Fitting a minibinder to a ubiquinone-binding protein

A phenylalanine on one of the target's helices sits among greasy side chains, right where two helices of the binder come together. The target is a ubiquinone-binding protein from Gammaproteobacteria, and the binder is a 73-residue minibinder. All structures and outcomes here come from computation, not experiment.

Target sequence: MAHSVQRSALVHYSAQQMFDLVNDIEAYPQYMDGCVGAKILRCEADWLEARLDLQKAGVTQSFITRNHLQPPTTMTMTLVDGPFSKLHGCWRFTPLSDTACKVSFELEFEMKNRLLGMAVGKLFEAVANRQVDALCARAQTVYGRIE

Starting binder: SMSRSELRRILEEFLREMLRMQYEEYREEGGEDEDEEDLFTEEDVENLLDSLSEDEMRELIRAAIVMFFWANP

Structure prediction before any mutation:
């Protein structure tokens, strides 16, 4: 069963600033708890593939994301392989001014195991609903608070 | 490889963290007038954990790791 989540927020950072923050994939191990490695495997004009190495509670998992880029407004992300039949995310940064934008995140997912997906899909939606807040908190750390 | 009891403990930790996130989202939405019957509970976590095979636990752990980190830039 497919699940979808959408969340948005207004931020006092430009669309370019927010796009660059999300696209700085090799910085993820520096601030993303549990990320122990990040490597861009292939980079082209409008898309890239990267490997992220995650470790939580003694379990190590690597996955590959394929991202399509339309700077500064759009990034889509697809999991190349894993426990999902579908995992597709989209960040949108809609300019409101030179110094502000609307940040939107959409996620669509479906587990390969349908029974597990039915059981926990709602909980996974709760995790995904936190992503905009997490990005906004990161922006304050990197760019400083705007009064 | 991990024992069943270790898998259960790890998965329980992930599920309880997700419960906390669900509860915080519920409170942020203005709270107590909202219908609570759709929320996952601690009892639901225990029932789920009791129903899973080891392979299902491993699969769910992998999915949870992805969900915690995939969309957290």
């Amino acid at each position: 069963m497919a699940h979808s989540v959408q969340r948005s927020a207004l931020v006092h950072y430009s669309a370019q600033q927010m796009f660059d923050l999300v696209n700085d994939i090799e910085a993820y191990p520096q601030y993303m708890d549990g990320c122990v490695g990040a490597k861009i495997l292939r980079c082209e004009a409008d898309w890239l593939e990267a490997r992220l190495d995650l470790q939580k509670a003694g379990v190590t998992q690597s996955f590959i994301t394929r991202n399509h880029l339309q700077p500064p407004t759009t990034m889509t992300m697809t999991l190349v392989d894993g426990p999902f039949s579908k995992l597709h995310g989209c960040w949108r940064f809609t300019p409101l001014s030179d110094t502000a934008c609307k940040v939107s995140f959409e996620l669509e997912f479906e587990m390969k195991n349908r029974l597990l997906g039915m059981a926990v899909g709602k909980l996974f939606e709760a995790v995904a609903n936190r992503q905009v807040d997490a990005l906004c908190a990161r922006a304050q750390t990197v760019y400083g608070r705007i009064e | 490889s991990m024992s069943r009891s270790e898998l259960r403990r790890i998965l329980e930790e992930f599920l309880r963290e997700m419960l906390r996130m669900q509860y915080e989202e519920y409170r942020e939405e203005g709270g107590e007038d909202e219908d609570e019957e759709d929320l996952f509970t601690e009892e639901d976590v225990e029932n789920l954990l009791d129903s899973l095979s080891e392979d299902e636990m491993r699969e769910l752990i992998r999915a949870a790791i992805v969900m915690f980190f995939w969309a957290n830039p």

That phenylalanine is the target's F124. The binder's first helix runs past it, along L123, V127 and R130, while its fourth helix lies against L54, F84 and F109. Each mutant is built on the running best and compared with it. Mutations are always in the binder.

Problem: Is the interaction likely to be reinforced by F to Y at position 14, A to E at 71 and N to Q at 72?

Solution: No, it is likely left as is. Y14 and Q72 hydrogen-bond to the target backbone at K56 and D33, and E71 forms a salt bridge with R130. However, the binder's M21 loses R130, and the new polar bonds may only repay the cost of shedding water.

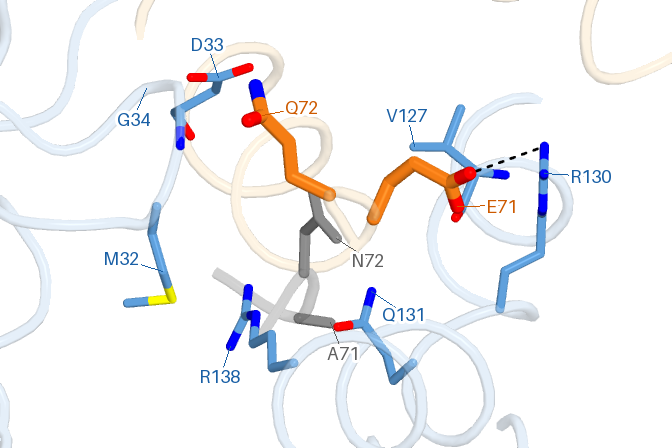
A to E at 71 and N to Q at 72 near target D33 and R130, with old side chains gray, new ones orange and target residues blue. The close-ups each come from a single predicted structure, whose polar contacts are dashed; the text goes by what most predictions agree on, which may be fewer bonds.

Problem: Do L to F at position 48 and E to Y at 59 weaken the interaction?

Solution: No, it is predicted to be essentially unaffected. F48 reaches the target's L116, A119 and V120, and Y59 adds backbone hydrogen bonds around N113. Meanwhile the binder's L60 loses M111 and V120, perhaps cancelling the gain.

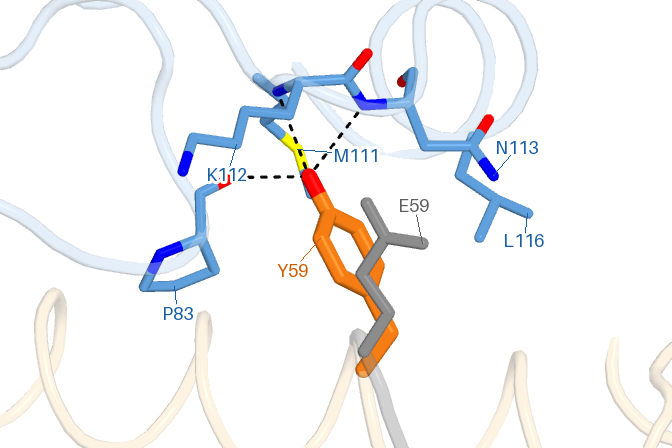
E to Y at 59, with target P83, M111, N113 and L116.

Problem: If you tried E to K at position 25, M to R at 67 and F to P at 68, what would you anticipate for binding?

Solution: A steep predicted decline, with no reliable placement of the binder. Each mutation is suspect: K25 reverses a charge paired with the target's R7, R67 puts a charge where methionine met F84, F109 and F124, and proline can disrupt the fourth helix.

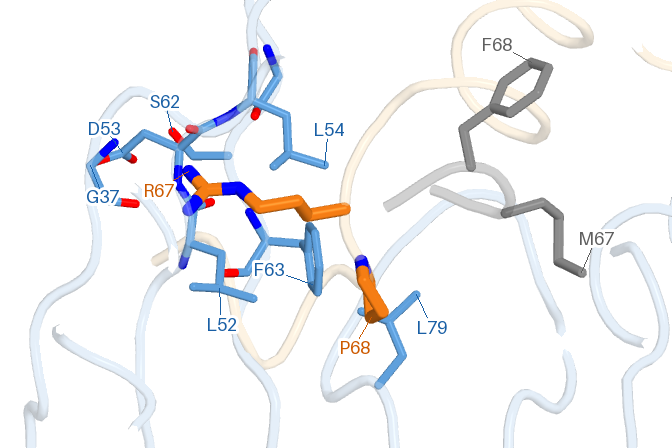
M to R at 67 and F to P at 68, overlaid on the earlier pose, with target L52, L54 and F63.

Problem: Do F to W at position 14, L to I at 15 and I to P at 65 improve complementarity?

Solution: No, predicted binding worsens. W14 adds the target's F124, I15 remains marginal, and P65 touches more of the strand around L54. But proline removes a helical hydrogen bond, and the binder's M18 and M21 lose V127 and R130, so distortion may outweigh the additions.

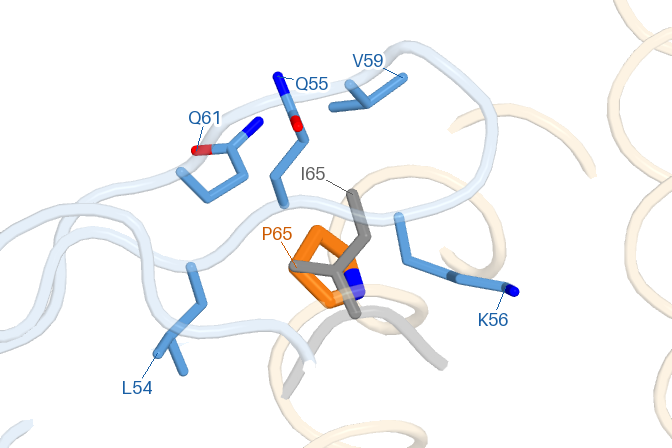
I to P at 65, with target L54, K56, V59 and Q61.

Problem: How would you characterise the impact of F to L at position 14 and M to Q at 18 on the bound state?

Solution: It is essentially unaltered in the model. L14 keeps the target's K56 and A57, suggesting that no ring is needed there. Q18 gives up V127 but, being uncharged and similar in length to methionine, can still lie against L123 and F124.

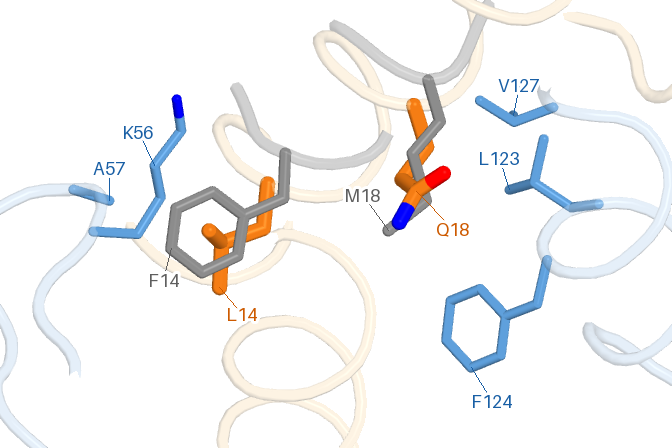
F to L at 14 and M to Q at 18, with target K56, A57, L123 and F124.

Problem: Are D to K at position 38 and F to Y at 40 likely to reinforce the interaction?

Solution: No, it likely stays as it was. The salt bridge from position 38 to the target's K122 disappears, while Y40 packs against K122 and hydrogen-bonds to the A119 backbone. Either these offset each other or neither matters much.

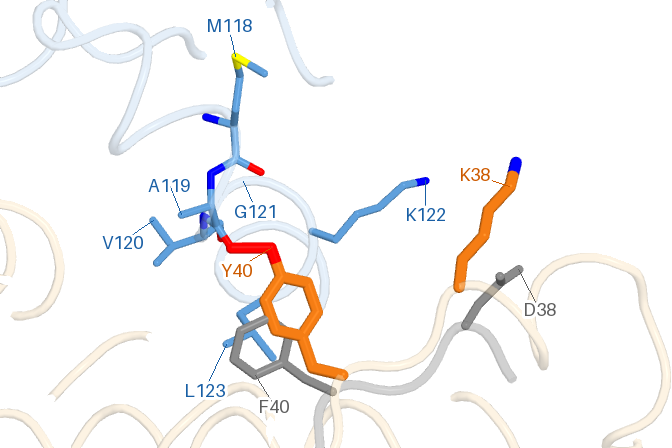
D to K at 38 and F to Y at 40, with target A119, K122 and L123.

Problem: Is the interaction weakened by E to R at position 25, F to S at 69 and A to G at 71?

Solution: No, the prediction hardly moves. R25 loses the salt bridge to the target's R7 but rests on A126 and N129. S69 keeps L54 and drops M32, while G71 remains peripheral. The contacts do not explain why losing a whole ring is tolerated.

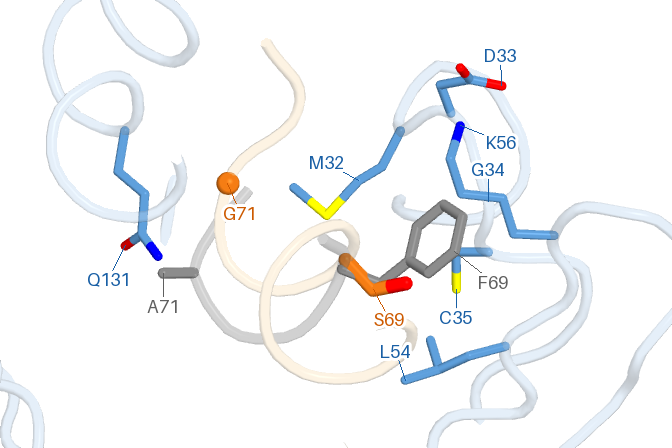
F to S at 69 and A to G at 71, with target M32, L54 and Q131.

Problem: What would you anticipate from F to L at position 40 and A to S at 63?

Solution: Essentially no change in predicted binding. L40 lets go of the target's A119 but holds L123. S63 loses P83 and M111, yet seems small enough to fit against F84 and F124.

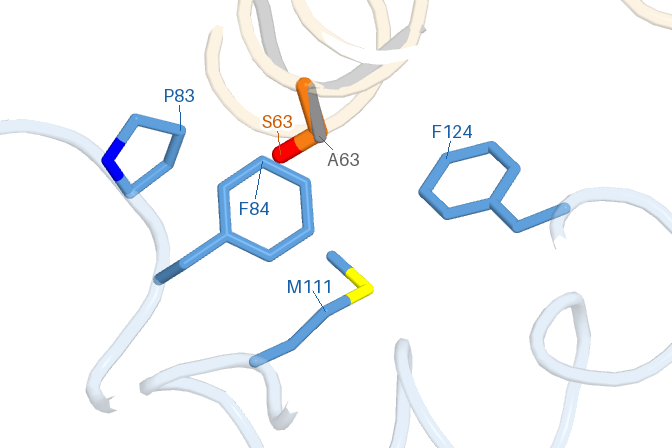
A to S at 63, with target P83, F84, M111 and F124.

Problem: Does complementarity improve with M to Q at position 21, L to F at 60 and F to I at 69?

Solution: No, binding is expected to worsen. Q21 only grazes the target's V127 and R130, which methionine covered. F60 trades M111 for L116 and F124, and I69 retains M32 and L54. Looser packing along the first helix is a plausible cause, though it is not isolated.

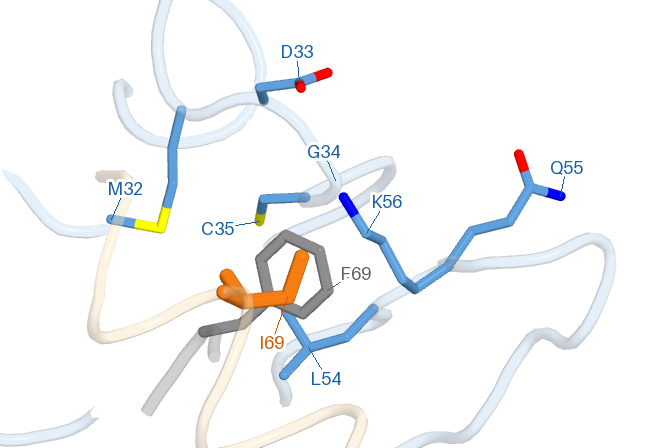
F to I at 69, with target M32, G34 and L54.

Problem: How do E to D at position 25 and D to H at 38 affect the bound state?

Solution: Its computed stability is about the same. The shorter D25 switches its salt bridge from the target's R7 to R130, and H38 loses K122. These charge pairs appear negotiable.

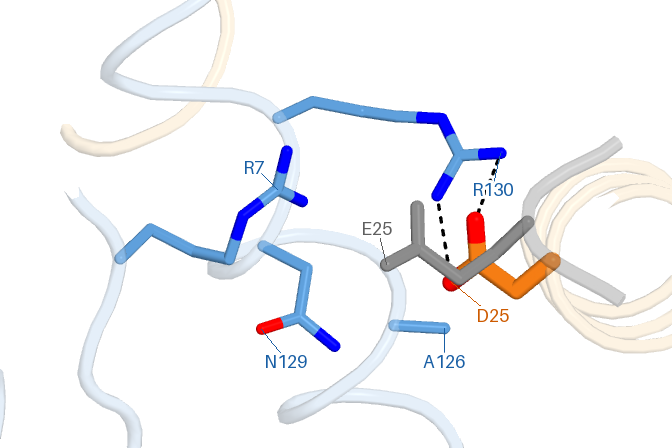
E to D at 25, with target R7, N129 and R130.

Problem: Is the interaction likely to be reinforced by E to D at position 28 and A to G at 71?

Solution: No, it is likely unchanged. Shortening residue 28 takes its negative charge away from the target's D133, and G71 skims Q131 as alanine did. That repulsion was probably mild.

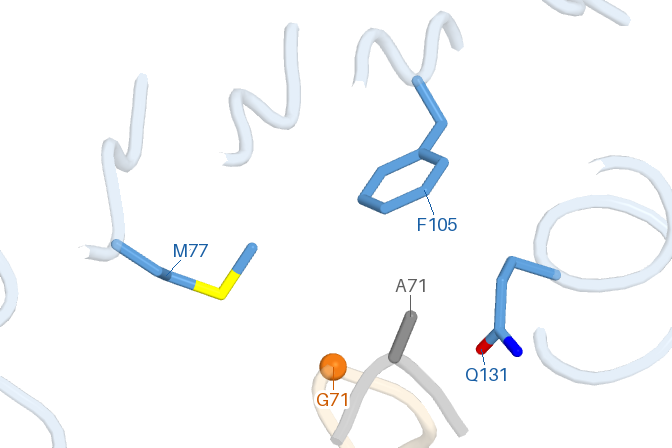
A to G at 71, with target M77, F105 and Q131.

Problem: Do E to R at position 13 and F to Q at 68 weaken the interaction?

Solution: No, it is essentially unaffected in the prediction. R13 settles against the target's A57, while K56 loses both its packing with residue 68 and its salt bridge to the binder's E17. Neither contact seems essential.

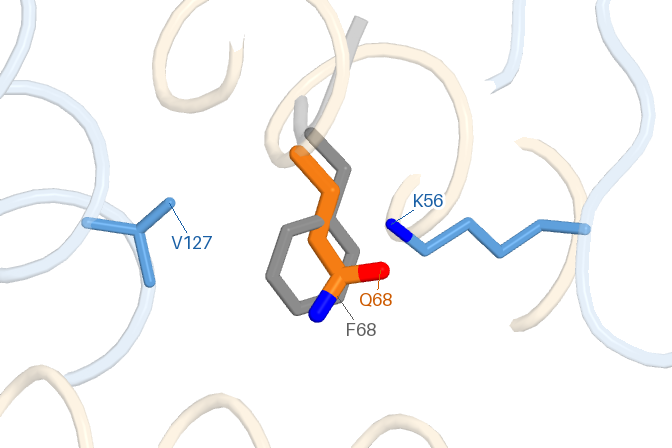
F to Q at 68, with target K56 and V127.

Problem: If you tried L to A at position 19, V to I at 66 and P to E at 73, what would you anticipate?

Solution: An improvement in predicted binding, and this mutant becomes the running best. I66, one carbon larger, trades the target's L79 for F63 and P83 while keeping F84. Residue 19 still only brushes L123, and E73 finds no lasting partner where proline grazed several residues. Fuller hydrophobic packing at 66 may be responsible, but the three mutations are carried forward together.

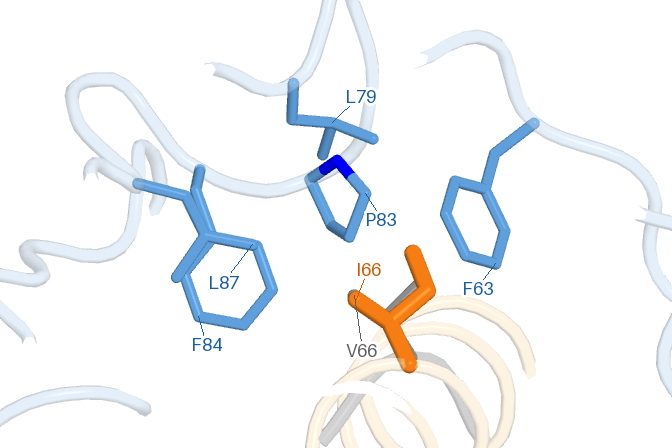
V to I at 66, with target F63, L79, P83 and F84.

Problem: Do Q to H at position 22, I to S at 61 and F to H at 69 improve complementarity?

Solution: No, predicted binding worsens sharply. H22 loses the target's A126, and S61 loses a faint contact with V59. H69 gains a backbone hydrogen bond to D33 but abandons Y28, M32, L52 and F63. Since serine was tolerated at 69 earlier, lost hydrophobic packing there is unlikely to be the whole story.

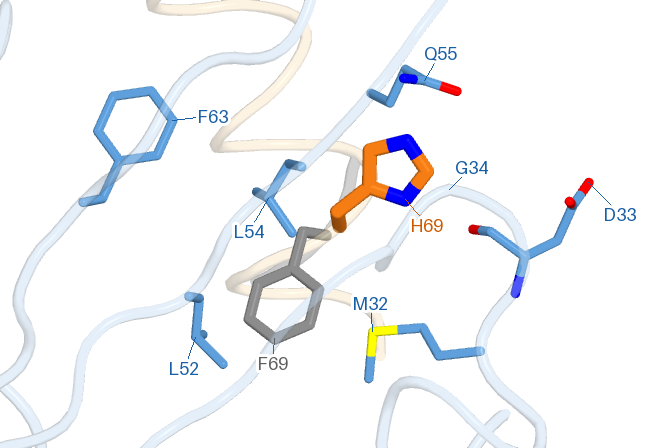
F to H at 69, with target M32, D33, L54 and F63.

Problem: How would you characterise the impact of M to F at position 67 and F to L at 68 on the bound state?

Solution: It is predicted to be stabilised, and both mutations join the running best. F67 keeps methionine's partners, the target's F84, F109 and F124, and adds L87, L107 and A128. L68 rests on K56 as before. A rigid ring filling an aromatic pocket is the likelier explanation, although neither mutation is tested alone.

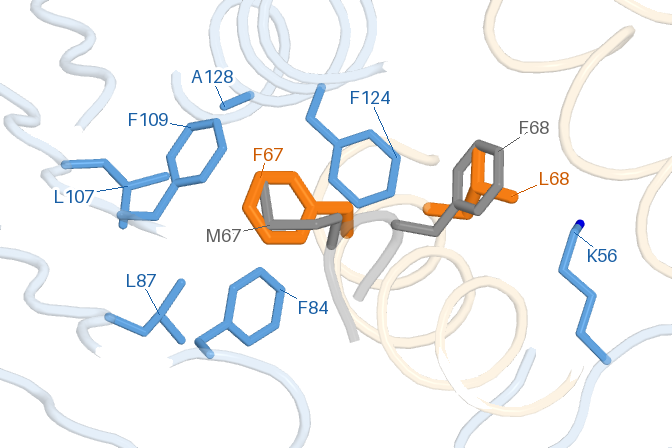
M to F at 67 and F to L at 68, with target K56, F84, L107, F109 and F124.

Problem: Are M to I at position 21, A to Y at 63 and F to L at 69 likely to reinforce the interaction?

Solution: No, it is likely badly undermined, and no trustworthy bound arrangement emerges. Alanine at 63 sat against the target's P83, F84 and F124, where tyrosine may simply not fit. The other mutations could also disturb packing at V127 and M32.

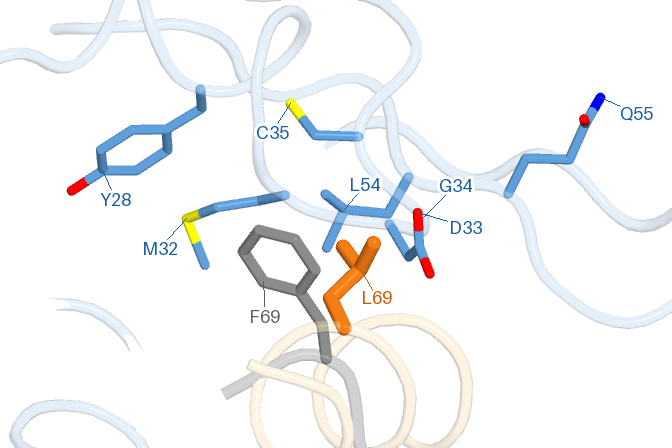
F to L at 69, overlaid on the earlier pose, with target M32, C35 and L54.

Problem: Do M to D at position 18 and Q to V at 22 weaken the interaction?

Solution: Yes, greatly, according to the prediction. D18 withdraws from the target's F124 and scarcely reaches L123 or V127, V22 loses L123, and the binder's M21 comes away too. Glutamine was tolerated at 18, so aspartate's charge and shortness may be the trouble on this greasy patch.

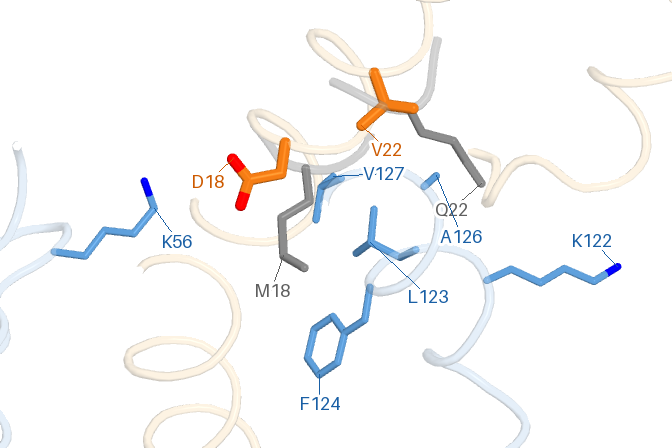
M to D at 18 and Q to V at 22, with target L123, F124, A126 and V127.

Problem: What would you anticipate from A to F at position 19 and E to I at 73?

Solution: A large predicted decline. F19 makes little more of the target's L123 than alanine did, while I73 moves from A137 to Y28 and M32. The binder's L60 loses F124, and its E25 approaches the like-charged D133. This suggests a shifted fit, though the contacts hardly explain so large a drop.

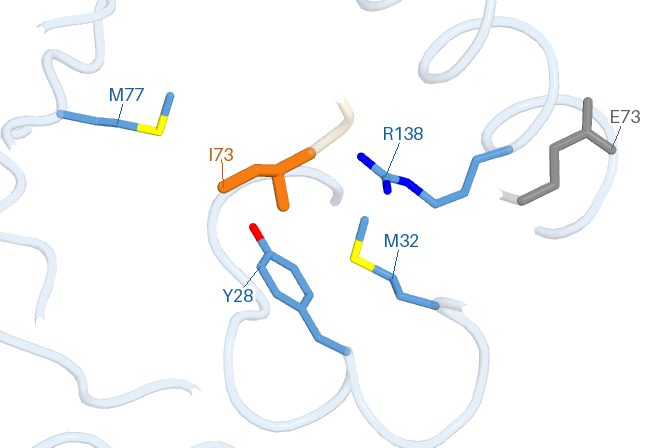
E to I at 73, with the old binder overlaid on the new pose, near target Y28, M32 and R138.

Problem: Does complementarity improve with M to W at position 21, F to T at 69 and W to H at 70?

Solution: No, modelled binding worsens. W21 loses the target's V127, T69 loses C35 and H70 loses Y28. Packing thins on both helices, so the blame cannot be pinned on one mutation.

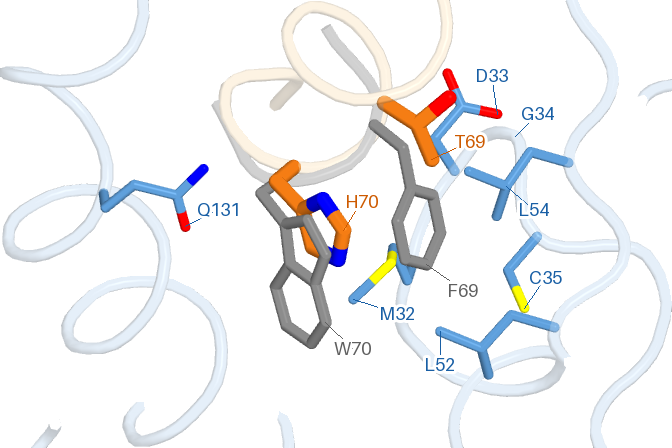
F to T at 69 and W to H at 70, with target M32, C35, L54 and Q131.

The best design overall carries L to A at position 19, V to I at 66, M to F at 67, F to L at 68 and P to E at 73. It is predicted to bind far better than the starting binder, with a confidently modelled interface.

Final binder: SMSRSELRRILEEFLREMARMQYEEYREEGGEDEDEEDLFTEEDVENLLDSLSEDEMRELIRAAIIFLFWANE

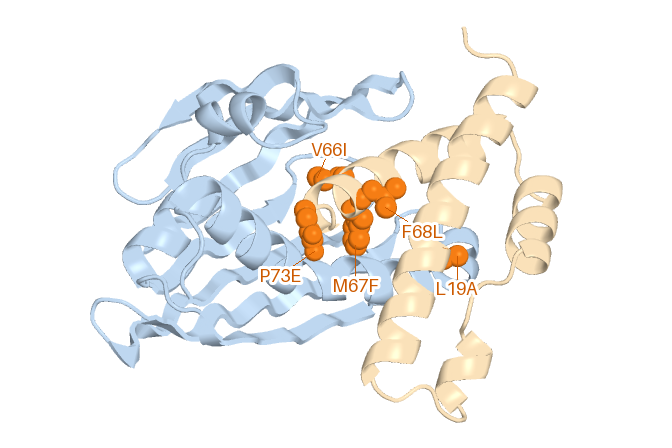
The final complex, with the target pale blue, the binder pale orange and the changed side chains as orange spheres.

The predictions favor a hydrophobic centre on the binder's fourth helix: phenylalanine at 67 among the target's F84, F109 and F124, isoleucine at 66 against L54 and F63, and a small residue at 63. F69 and W70 cover the target's M32 and are sensible to keep, although serine passed at 69 in one mutant. On the first helix, they favor M18, M21 and Q22 along the target's stretch from L123 to R130. Glutamine can stand in at 18, but every mutant altering 21 or 22 fared worse.

Binder positions 14, 25, 38, 40 and 71 look flexible, and extra polar bonds around the edge bring no clear predicted gain. The things to avoid, judging from mutations made in combination, are proline within the fourth helix, charge at 18 or 67, bulk at 63, and large hydrophobic residues at 19 and 73 together.